# Fitting a minibinder to a PTS sugar transporter subunit

The starting design is a 63-residue, three-helix minibinder set against PTS sugar transporter subunit IIA from Lachnospiraceae.

Starting design: MSEEALNYLIKGILLEKAEGKGINFTVPPDKEEMAKAAKEFIKSPEFDPDAFLEFLDELLDKV

Target: MNLSEIFNENAIAVDIPADSKMKALEYLTDLLYKDQAIGDESEFLKDVLIREGEGQTGIGDGIAIPHGKSGTVRKDCIAFGKLKQPVTWESVDGKPVSVIFLFAVNKTTDADNHLRMMAMVARSLADEEICRRIKEVATKEDVFAVINEITAAMGIPAVN

Predicted starting complex, target first:
Amino acid sequence: MNLSEIFNENAIAVDIPADSKMKALEYLTDLLYKDQAIGDESEFLKDVLIREGEGQTGIGDGIAIPHGKSGTVRKDCIAFGKLKQPVTWESVDGKPVSVIFLFAVNKTTDADNHLRMMAMVARSLADEEICRRIKEVATKEDVFAVINEITAAMGIPAVN
Amino acid sequence: MSEEALNYLIKGILLEKAEGKGINFTVPPDKEEMAKAAKEFIKSPEFDPDAFLEFLDELLDKV
């Protein structure tokens, strides 16, 4: 498993014109629905909001990692969004969010698979250069370039 | 990302892994030491997501 396999290339967007947390979540949920990664937007969004009530998904530095563990998920994946402007979001450092990794995971998915996805994101964001680049992306192609570099650095077995 | 942001993300991973194992998180000092160890592993050149989850299992089996 590597980042290029878990990112939904059809659910990557930059310059998103959402002016609130809810609109940002709706935008990314709509991308997942149009890609058929989820079967029902309302059901998925409801499950995302249930998780939001369990604890802050804004991890700091303008980044949020909302999660939808939902029976309507057809393909476990991450949707990526960079907002045109930061929005208010419950974050541990009190700062607004402009970069979003929305996790879509089926309720029946092996719990460790979800944790592998989170670990991959955590490893990627532990690199300060990667964090800087991801916050500076201006196009969908910029996002792909960052993801592919991360994947190449981590997806190559140690033997190679 | 800041150390605080990474710590929060790591603690979230530990919490979810422990929950899947039925482990109670009522012992904060062990949690902080485990978070530090997990953070060191995730930064290491030996990182692999499966190896990381096995490492977390070992940490949590000691609780």

All three binder helices meet the target helix running from Ala111 to Ala126. The binder's N-terminus and first helix also reach a target loop around Ile59. Every structure and outcome here is a computed prediction, with nothing measured by experiment.

Each mutant is made from, and compared with, the best design so far, called the parent. Replaced residues always belong to the binder.

## Along the target helix

Q: Glu16, in the first helix, forms a salt bridge with target Lys69, hydrogen-bonds to target His114 and touches target Leu115. How does Glu16 to Met stack up against the parent?

A: Far behind it in predicted binding. The mutant finds no reliable placement. This partly polar site may prefer a long, polar side chain to a greasy one.

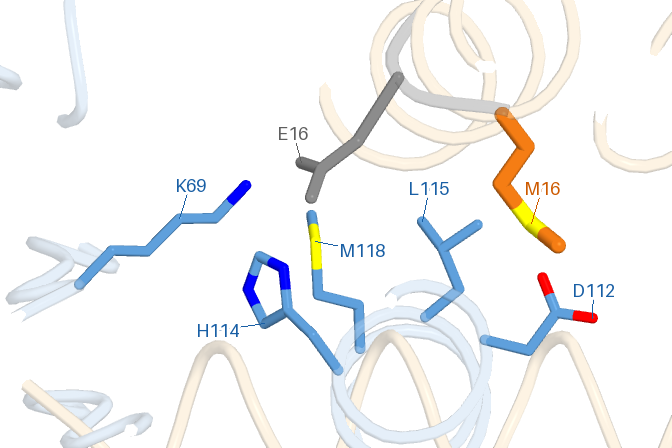
Glu16 to Met is laid onto the parent's pose, with the old side chain gray, the new one orange, and target residues including Lys69, His114 and Leu115 blue. Each close-up shows one of several predicted models, with close polar atoms joined by dashes; the description keeps to bonds found in a majority of the models.

Q: Lys17 pairs with target Asp112, Lys43 grazes target Arg123, Pro49 rests on target Arg116 and Met120, and Phe52 covers target Ala119. With Lys17 to Leu, Lys43 to Ala, Pro49 to Glu and Phe52 to Met, is binding stronger or weaker?

A: Much weaker, by prediction. The docking becomes uncertain, possibly because a charge pair and nonpolar packing are disturbed together.

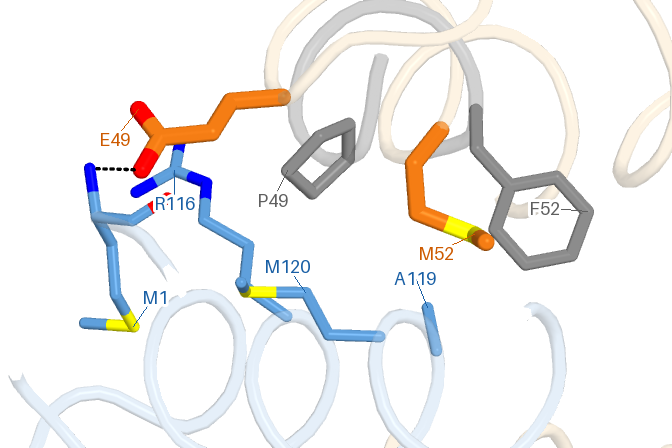
Pro49 to Glu and Phe52 to Met appear with target Arg116, Ala119 and Met120.

Q: In the first helix, Ala5 skims the target loop, Leu9 touches target Ala122, Lys17 pairs with target Asp112, and Glu19 has no steady partner. What is the verdict on Ala5 to Ser, Leu9 to Phe, Lys17 to Leu and Glu19 to Ala?

A: Detrimental to predicted binding. Ser5 hydrogen-bonds to the loop and Phe9 reaches a broad hydrophobic patch, but Leu17 cannot pair with target Asp112, and binder Glu16 loses its hydrogen bond to target His114. The losses may mask useful replacements.

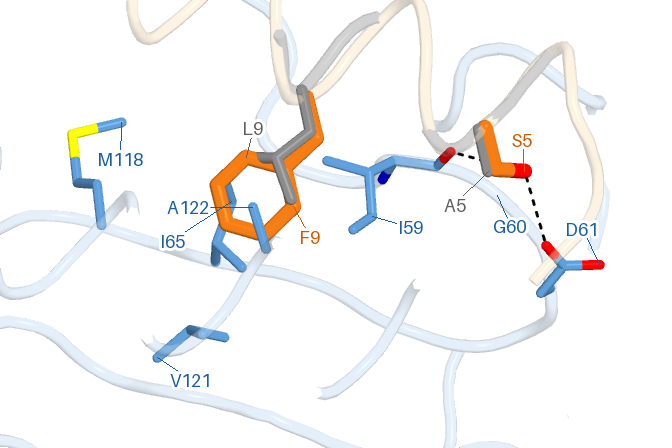
Leu9 to Phe and Ala5 to Ser appear with target Ile59, Asp61, Ile65 and Met118.

Q: Leu9 meets target Ala122, Phe52 meets target Ala119, and Lys17 and Leu53 share target Asp112 and Leu115. Would Leu9 to Phe, Lys17 to Asn, Phe52 to Asn and Leu53 to Ile be worth keeping?

A: No, predicted binding declines sharply, and no dependable pose emerges. Short, neutral asparagine probably substitutes poorly for both a charged lysine and an aromatic ring.

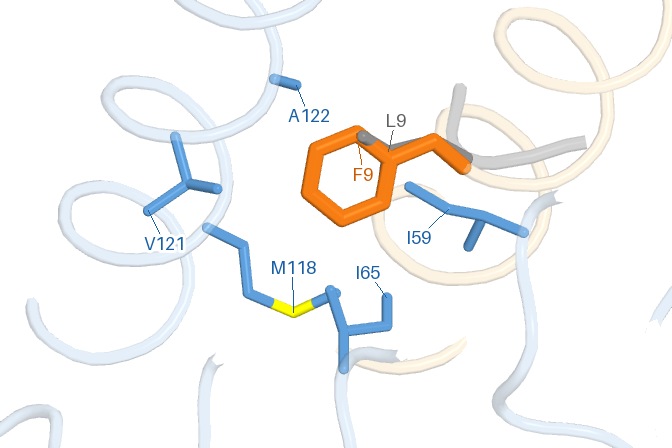
Leu9 to Phe appears with target Ile59, Ile65, Met118, Val121 and Ala122.

Q: Ala5 and Lys43 only brush the target, while Pro49 and Leu53, in the third helix, lie against target Arg116. What is the binding consequence of Ala5 to Gly, Lys43 to Tyr, Pro49 to Ile and Leu53 to Phe?

A: Greatly reduced binding is predicted. Tyr43 meets target Ala126, Ile49 misses target Met120, and Phe53 reaches target Ala119 as binder Ile42 and Phe47 leave it. The added bulk may displace well-fitted neighbours.

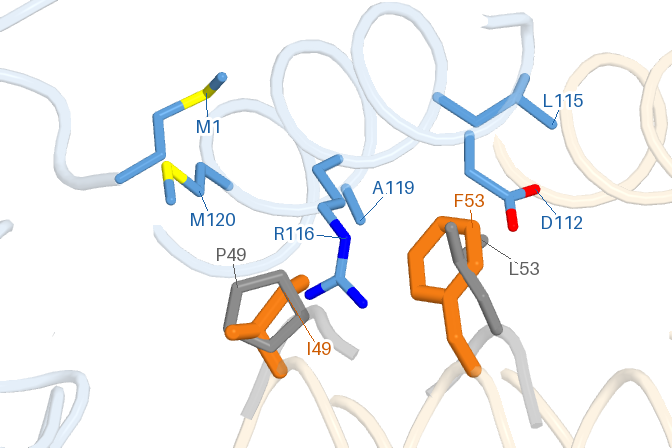
Leu53 to Phe and Pro49 to Ile appear with target Leu115, Arg116, Ala119 and Met120.

Q: Ile42 in the second helix, Phe47 in the following loop and Phe52 in the third helix surround target Ala119. Is a mutant with Ile42 to Tyr, Phe47 to Leu and Phe52 to His worse than the parent?

A: Yes, its predicted binding is far worse, with no trustworthy pose. Alanine lets neighbours approach closely, so this cluster probably depends on well-matched nonpolar shapes.

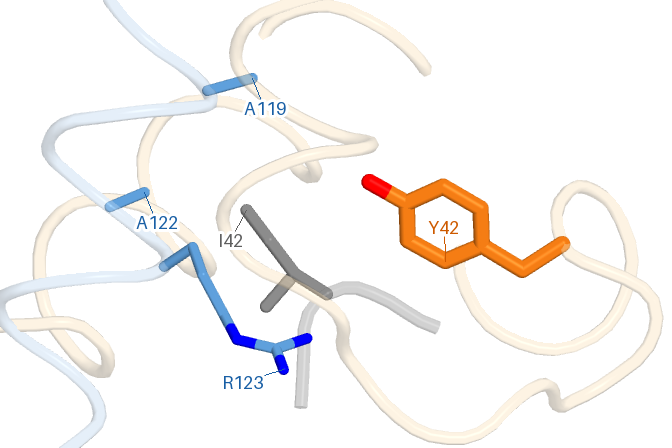
Ile42 to Tyr is laid onto the parent's pose beside target Ala119, Ala122 and Arg123.

Q: Ile13 touches target Met118, Glu16 and Lys17 pair with target Lys69 and Asp112, and Phe47 contacts target Ala119 and Arg123. How does combining Ile13 to Ser, Glu16 to Arg, Lys17 to Glu and Phe47 to Tyr compare with the parent?

A: It falls far behind in modelled binding, and its position is uncertain. Reversing both charges while making hydrophobic positions more polar plausibly costs too much at once.

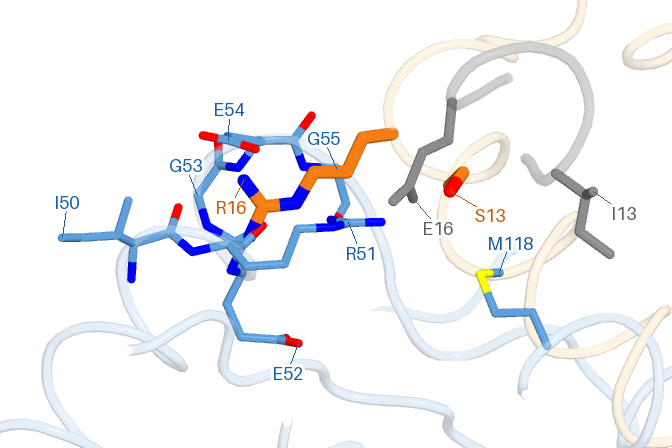
Glu16 to Arg and Ile13 to Ser are laid onto the parent's pose with target Arg51, Glu52, Glu54 and Met118.

Q: Leu9 and Phe47 rest on the target helix, while Glu16 and Asp50 form salt bridges with target Lys69 and Arg116. Do Leu9 to Val, Glu16 to Asn, Phe47 to Thr and Asp50 to Ala make binding stronger or weaker?

A: Much weaker, as computed, without a settled pose. Every side chain shrinks or loses its charge, which probably erodes both packing and electrostatic attraction.

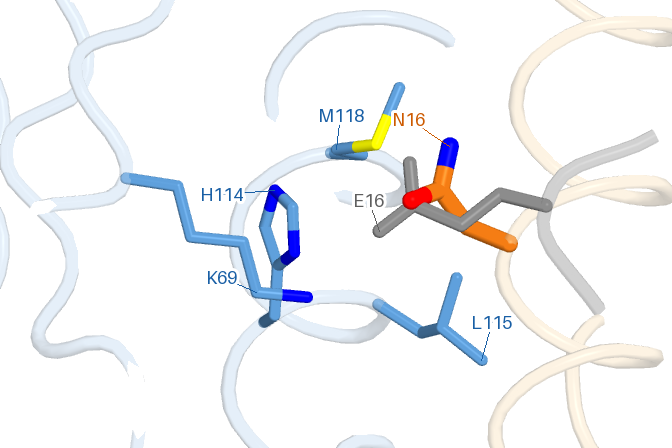
Glu16 to Asn appears with target Lys69, His114, Leu115 and Met118.

## Between the target loop and helix

Q: Ala5 grazes the target loop, Phe52 covers target Ala119, and Leu53 touches target Asp112, Leu115 and Arg116. What is the verdict on Ala5 to Ser, Phe52 to Trp and Leu53 to Ile?

A: Neutral for predicted binding, so the parent stays. Ser5 hydrogen-bonds to the loop, and Trp52 still covers target Ala119 while bonding to the backbone of target Leu115. Ile53 loses touch with that leucine, so gains and losses may cancel.

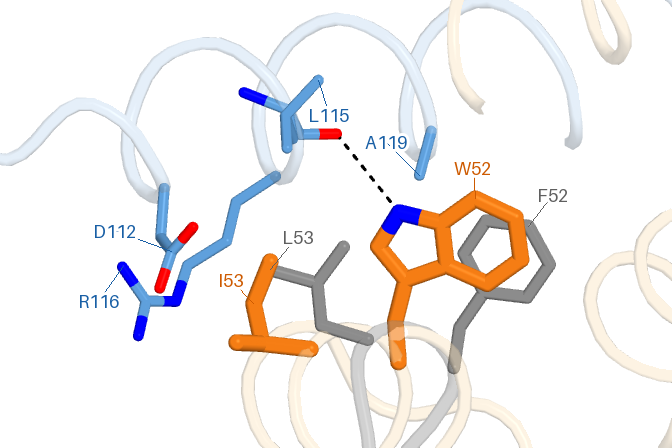
Leu53 to Ile and Phe52 to Trp appear with target Asp112, Leu115, Arg116 and Ala119.

Q: Gly12, in the first helix, has no lasting target contact. Would Gly12 to Gln be worth keeping?

A: Not especially; predicted binding barely changes. Gln12 only brushes target Arg51 and Met118, suggesting room for a side chain but little to grip.

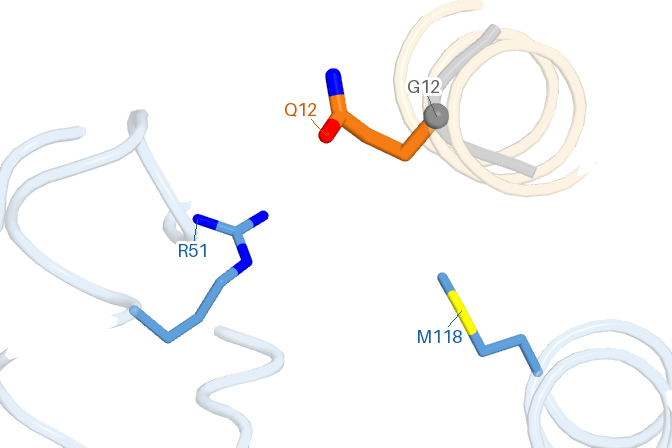
Gly12 to Gln appears with target Arg51 and Met118.

Q: Ala5 borders the target loop, Glu16 pairs with target Lys69, and Leu53 lies along the target helix. What follows from Ala5 to Gly, Glu16 to Arg and Leu53 to Gln?

A: Essentially unaltered binding is predicted. Arg16 sits near the like charges of target Arg51 and Lys69, yet contacts target His114 and Leu115. Gln53 retains target Leu115 and Arg116. The salt bridge seems dispensable when a long, polar side chain preserves the packing.

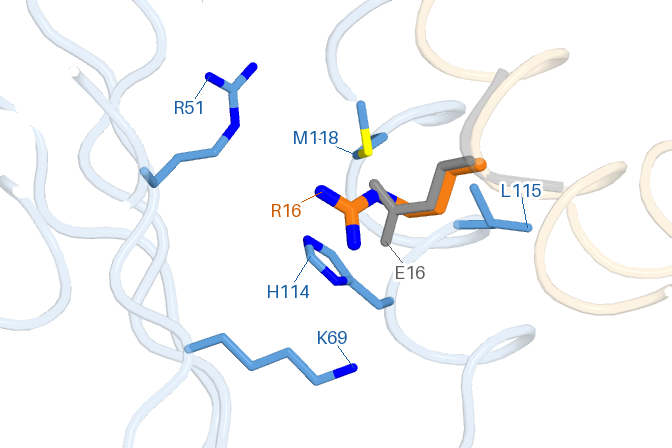
Glu16 to Arg appears with target Arg51, Lys69, His114 and Leu115.

Q: Tyr8, in the first helix, hydrogen-bonds to the backbone of target Gln56 and leans on target Ile59 and Val92. Is Tyr8 to Thr worse than the parent?

A: No, it is about equivalent in predicted binding. Thr8 loses the hydrogen bond but keeps both nonpolar partners, and binder Leu9 now reaches target Ile59, perhaps compensating.

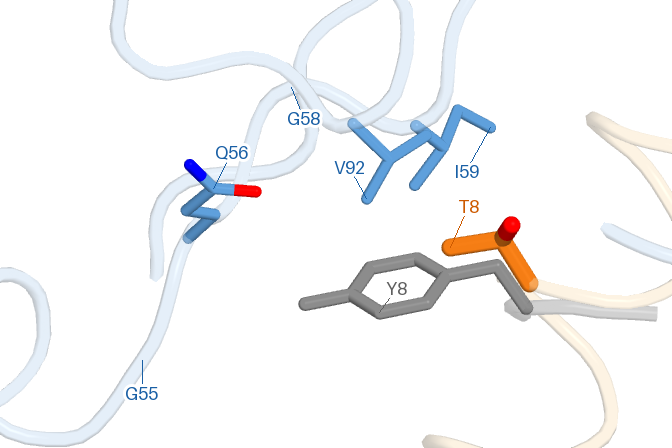
Tyr8 to Thr appears with target Gln56, Ile59 and Val92.

## The ends of the target helix

Q: Leu6 touches target Ala126, Ile42 contacts target Ala119, Ala122 and Arg123, and Pro49 meets target Arg116 and Met120. How do Leu6 to Val, Ile42 to Ala and Pro49 to Tyr stack up against the parent?

A: Far behind in expected binding, with no convincing placement. Smaller side chains may leave gaps, while losing proline may unsettle the start of the third helix.

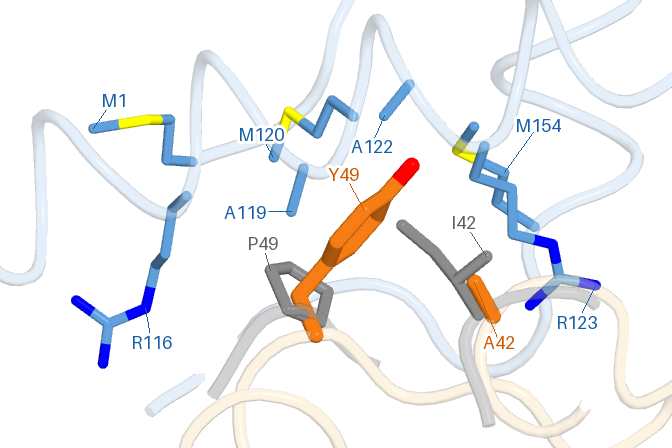
Pro49 to Tyr and Ile42 to Ala appear with target Arg116, Ala119, Met120 and Arg123.

Q: Gly20, late in the first helix, has no regular target partner. Does Gly20 to Ser make binding stronger or weaker?

A: Stronger, by prediction, and this mutant becomes the parent. Ser20 merely grazes target Ala111, so contacts do not explain the gain. Replacing flexible glycine may steady the helix.

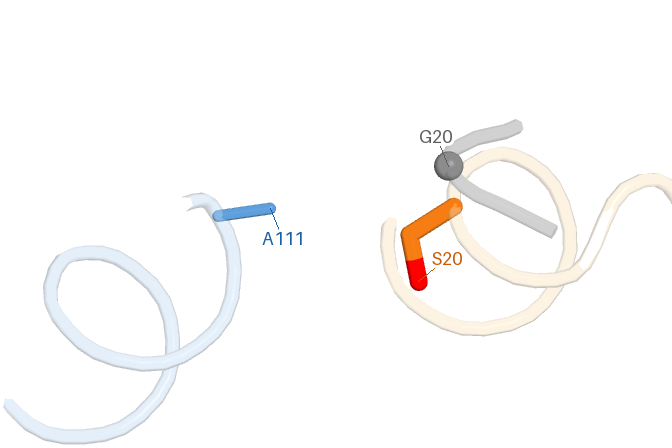
Gly20 to Ser appears with target Ala111.

Q: Ala5 now rests on target Gly60, Ile42 and Phe47 lie against target Arg123, and the backbone of Ser44 hydrogen-bonds to that arginine. What is the verdict on Ala5 to Tyr, Ile42 to Leu, Ser44 to Ala and Phe47 to Leu?

A: Strongly detrimental to predicted binding, and the pose is uncertain. Tyrosine may crowd the target loop, or the reshaped cluster may fit the target helix poorly.

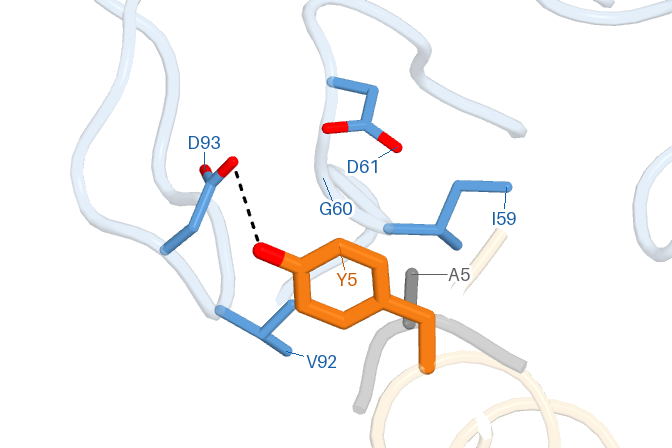
Ala5 to Tyr appears with target Ile59, Gly60, Asp61 and Val92.

## The face of the binder's first helix

Q: Leu9 touches target Ala122, Lys17 pairs with target Asp112, and Pro45, in a loop, skims target Arg123. Would Leu9 to Phe, Lys17 to Leu and Pro45 to Gly be worth adopting?

A: No, modelled binding drops steeply, leaving no reliable contacts to inspect. Losing the lysine or loosening the binder loop could be responsible.

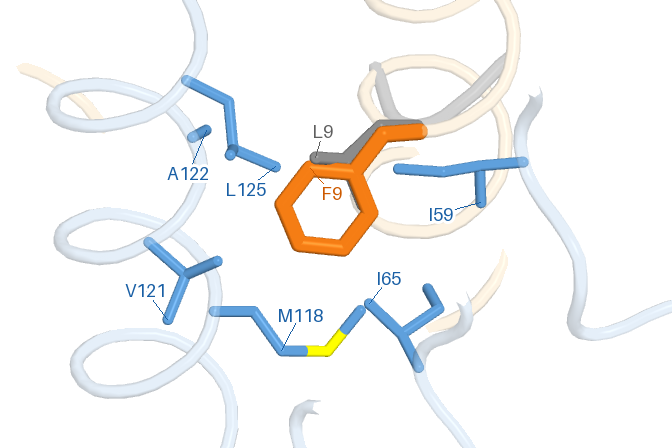
Leu9 to Phe appears with target Ile59, Ile65, Met118 and Leu125.

Q: The binder's Met1 touches target Ile59 and Leu125, Tyr8 hydrogen-bonds to target Gln56, and Lys17 pairs with target Asp112. What is the consequence of Met1 to Ile, Tyr8 to Phe and Lys17 to His?

A: Greatly reduced binding is expected. Ile1 trades target Ile59 for target Cys131, Phe8 lacks the hydrogen-bonding hydroxyl, and His17 keeps only target Leu115. These losses may add up, though none is isolated.

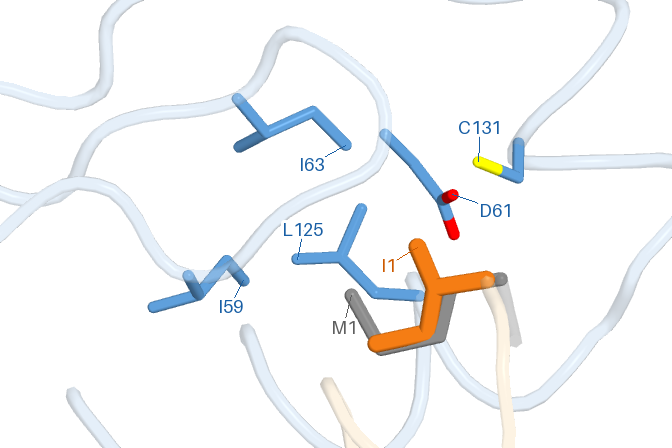
Met1 to Ile appears with target Ile59, Leu125 and Cys131.

Q: Ala5 meets target Gly60, Leu9 meets target Ala122, and Leu60, in the third helix, has no steady target contact. Is a mutant with Ala5 to Ser, Leu9 to Phe and Leu60 to Phe worse than the parent?

A: No, it is predicted to bind better and becomes the parent. Ser5 hydrogen-bonds to target Asp61 and the backbone of target Ile59. Phe9 spreads over target Ile59, Ile65, Met118, Val121 and Ala122, probably burying more nonpolar surface.

Every earlier Phe9 mutant also replaces Lys17, which may account for those setbacks. Yet Lys17 loses its salt bridge here too, so that bond alone cannot be the explanation.

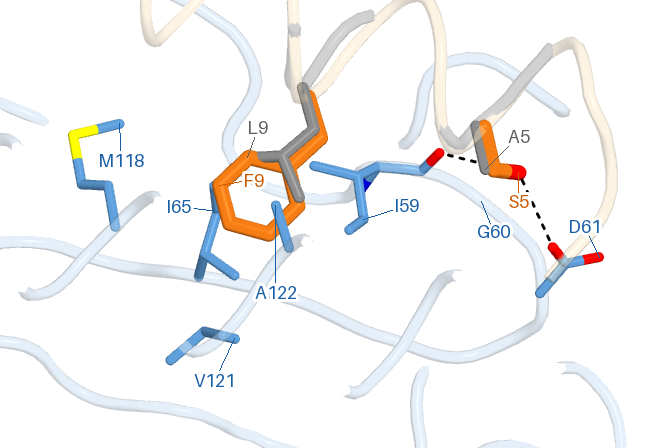
Leu9 to Phe and Ala5 to Ser appear with target Ile59, Asp61, Met118 and Val121.

Q: Gly12 grazes target Met118, while Lys21, Ala38 and Asp48 make no lasting target contact. How do Gly12 to Gln, Lys21 to Arg, Ala38 to Gly and Asp48 to Thr compare with the parent?

A: Ahead of it in predicted binding, and all are kept. Gln12 brushes target Gln56 and Met118, and binder Leu56 now meets target Leu115. Gln12 alone is neutral in the starting design, so the gain may reflect a subtle repacking that the contacts do not fully explain.

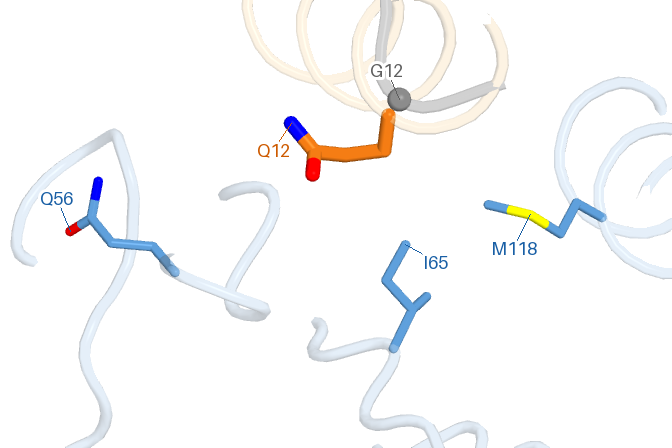
Gly12 to Gln appears with target Gln56, Ile65 and Met118.

## The whole interface

This mutant is the best design overall, predicted to bind far better than the start. It carries Ala5 to Ser, Leu9 to Phe, Gly12 to Gln, Gly20 to Ser, Lys21 to Arg, Ala38 to Gly, Asp48 to Thr and Leu60 to Phe.

Final design: MSEESLNYFIKQILLEKAESRGINFTVPPDKEEMAKAGKEFIKSPEFTPDAFLEFLDELFDKV

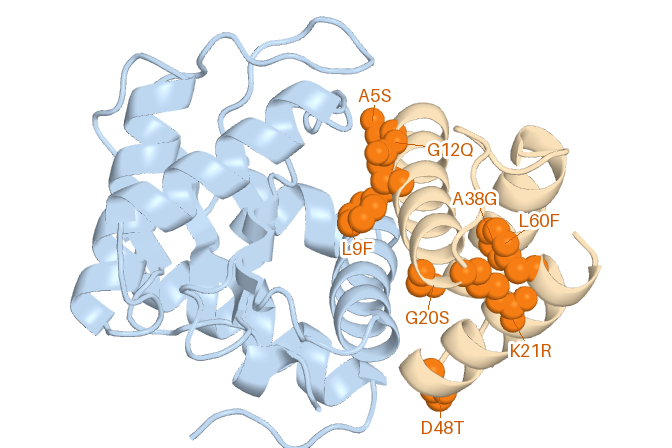
The final complex shows the target in pale blue, the binder in pale orange, and side chains that differ from the start as orange spheres.

The predictions favor close hydrophobic cover around target Ala119, supplied by binder Ile42, Phe47 and a large aromatic at position 52, with Pro49 alongside. On the binder's first helix they favor a small hydrogen-bond donor at 5 and phenylalanine at 9, although these gain only as part of a group. Serine at 20 is the only replacement shown to help by itself.

They also favor keeping binder Lys17 and a long, polar side chain at 16. Binder positions 8 and 53 accept some substitutes that preserve most of their packing. The changes to avoid are methionine at 16 and combinations that replace Lys17, Ile42, Phe47 or Pro49, all of which lower predicted binding, even when they add new contacts.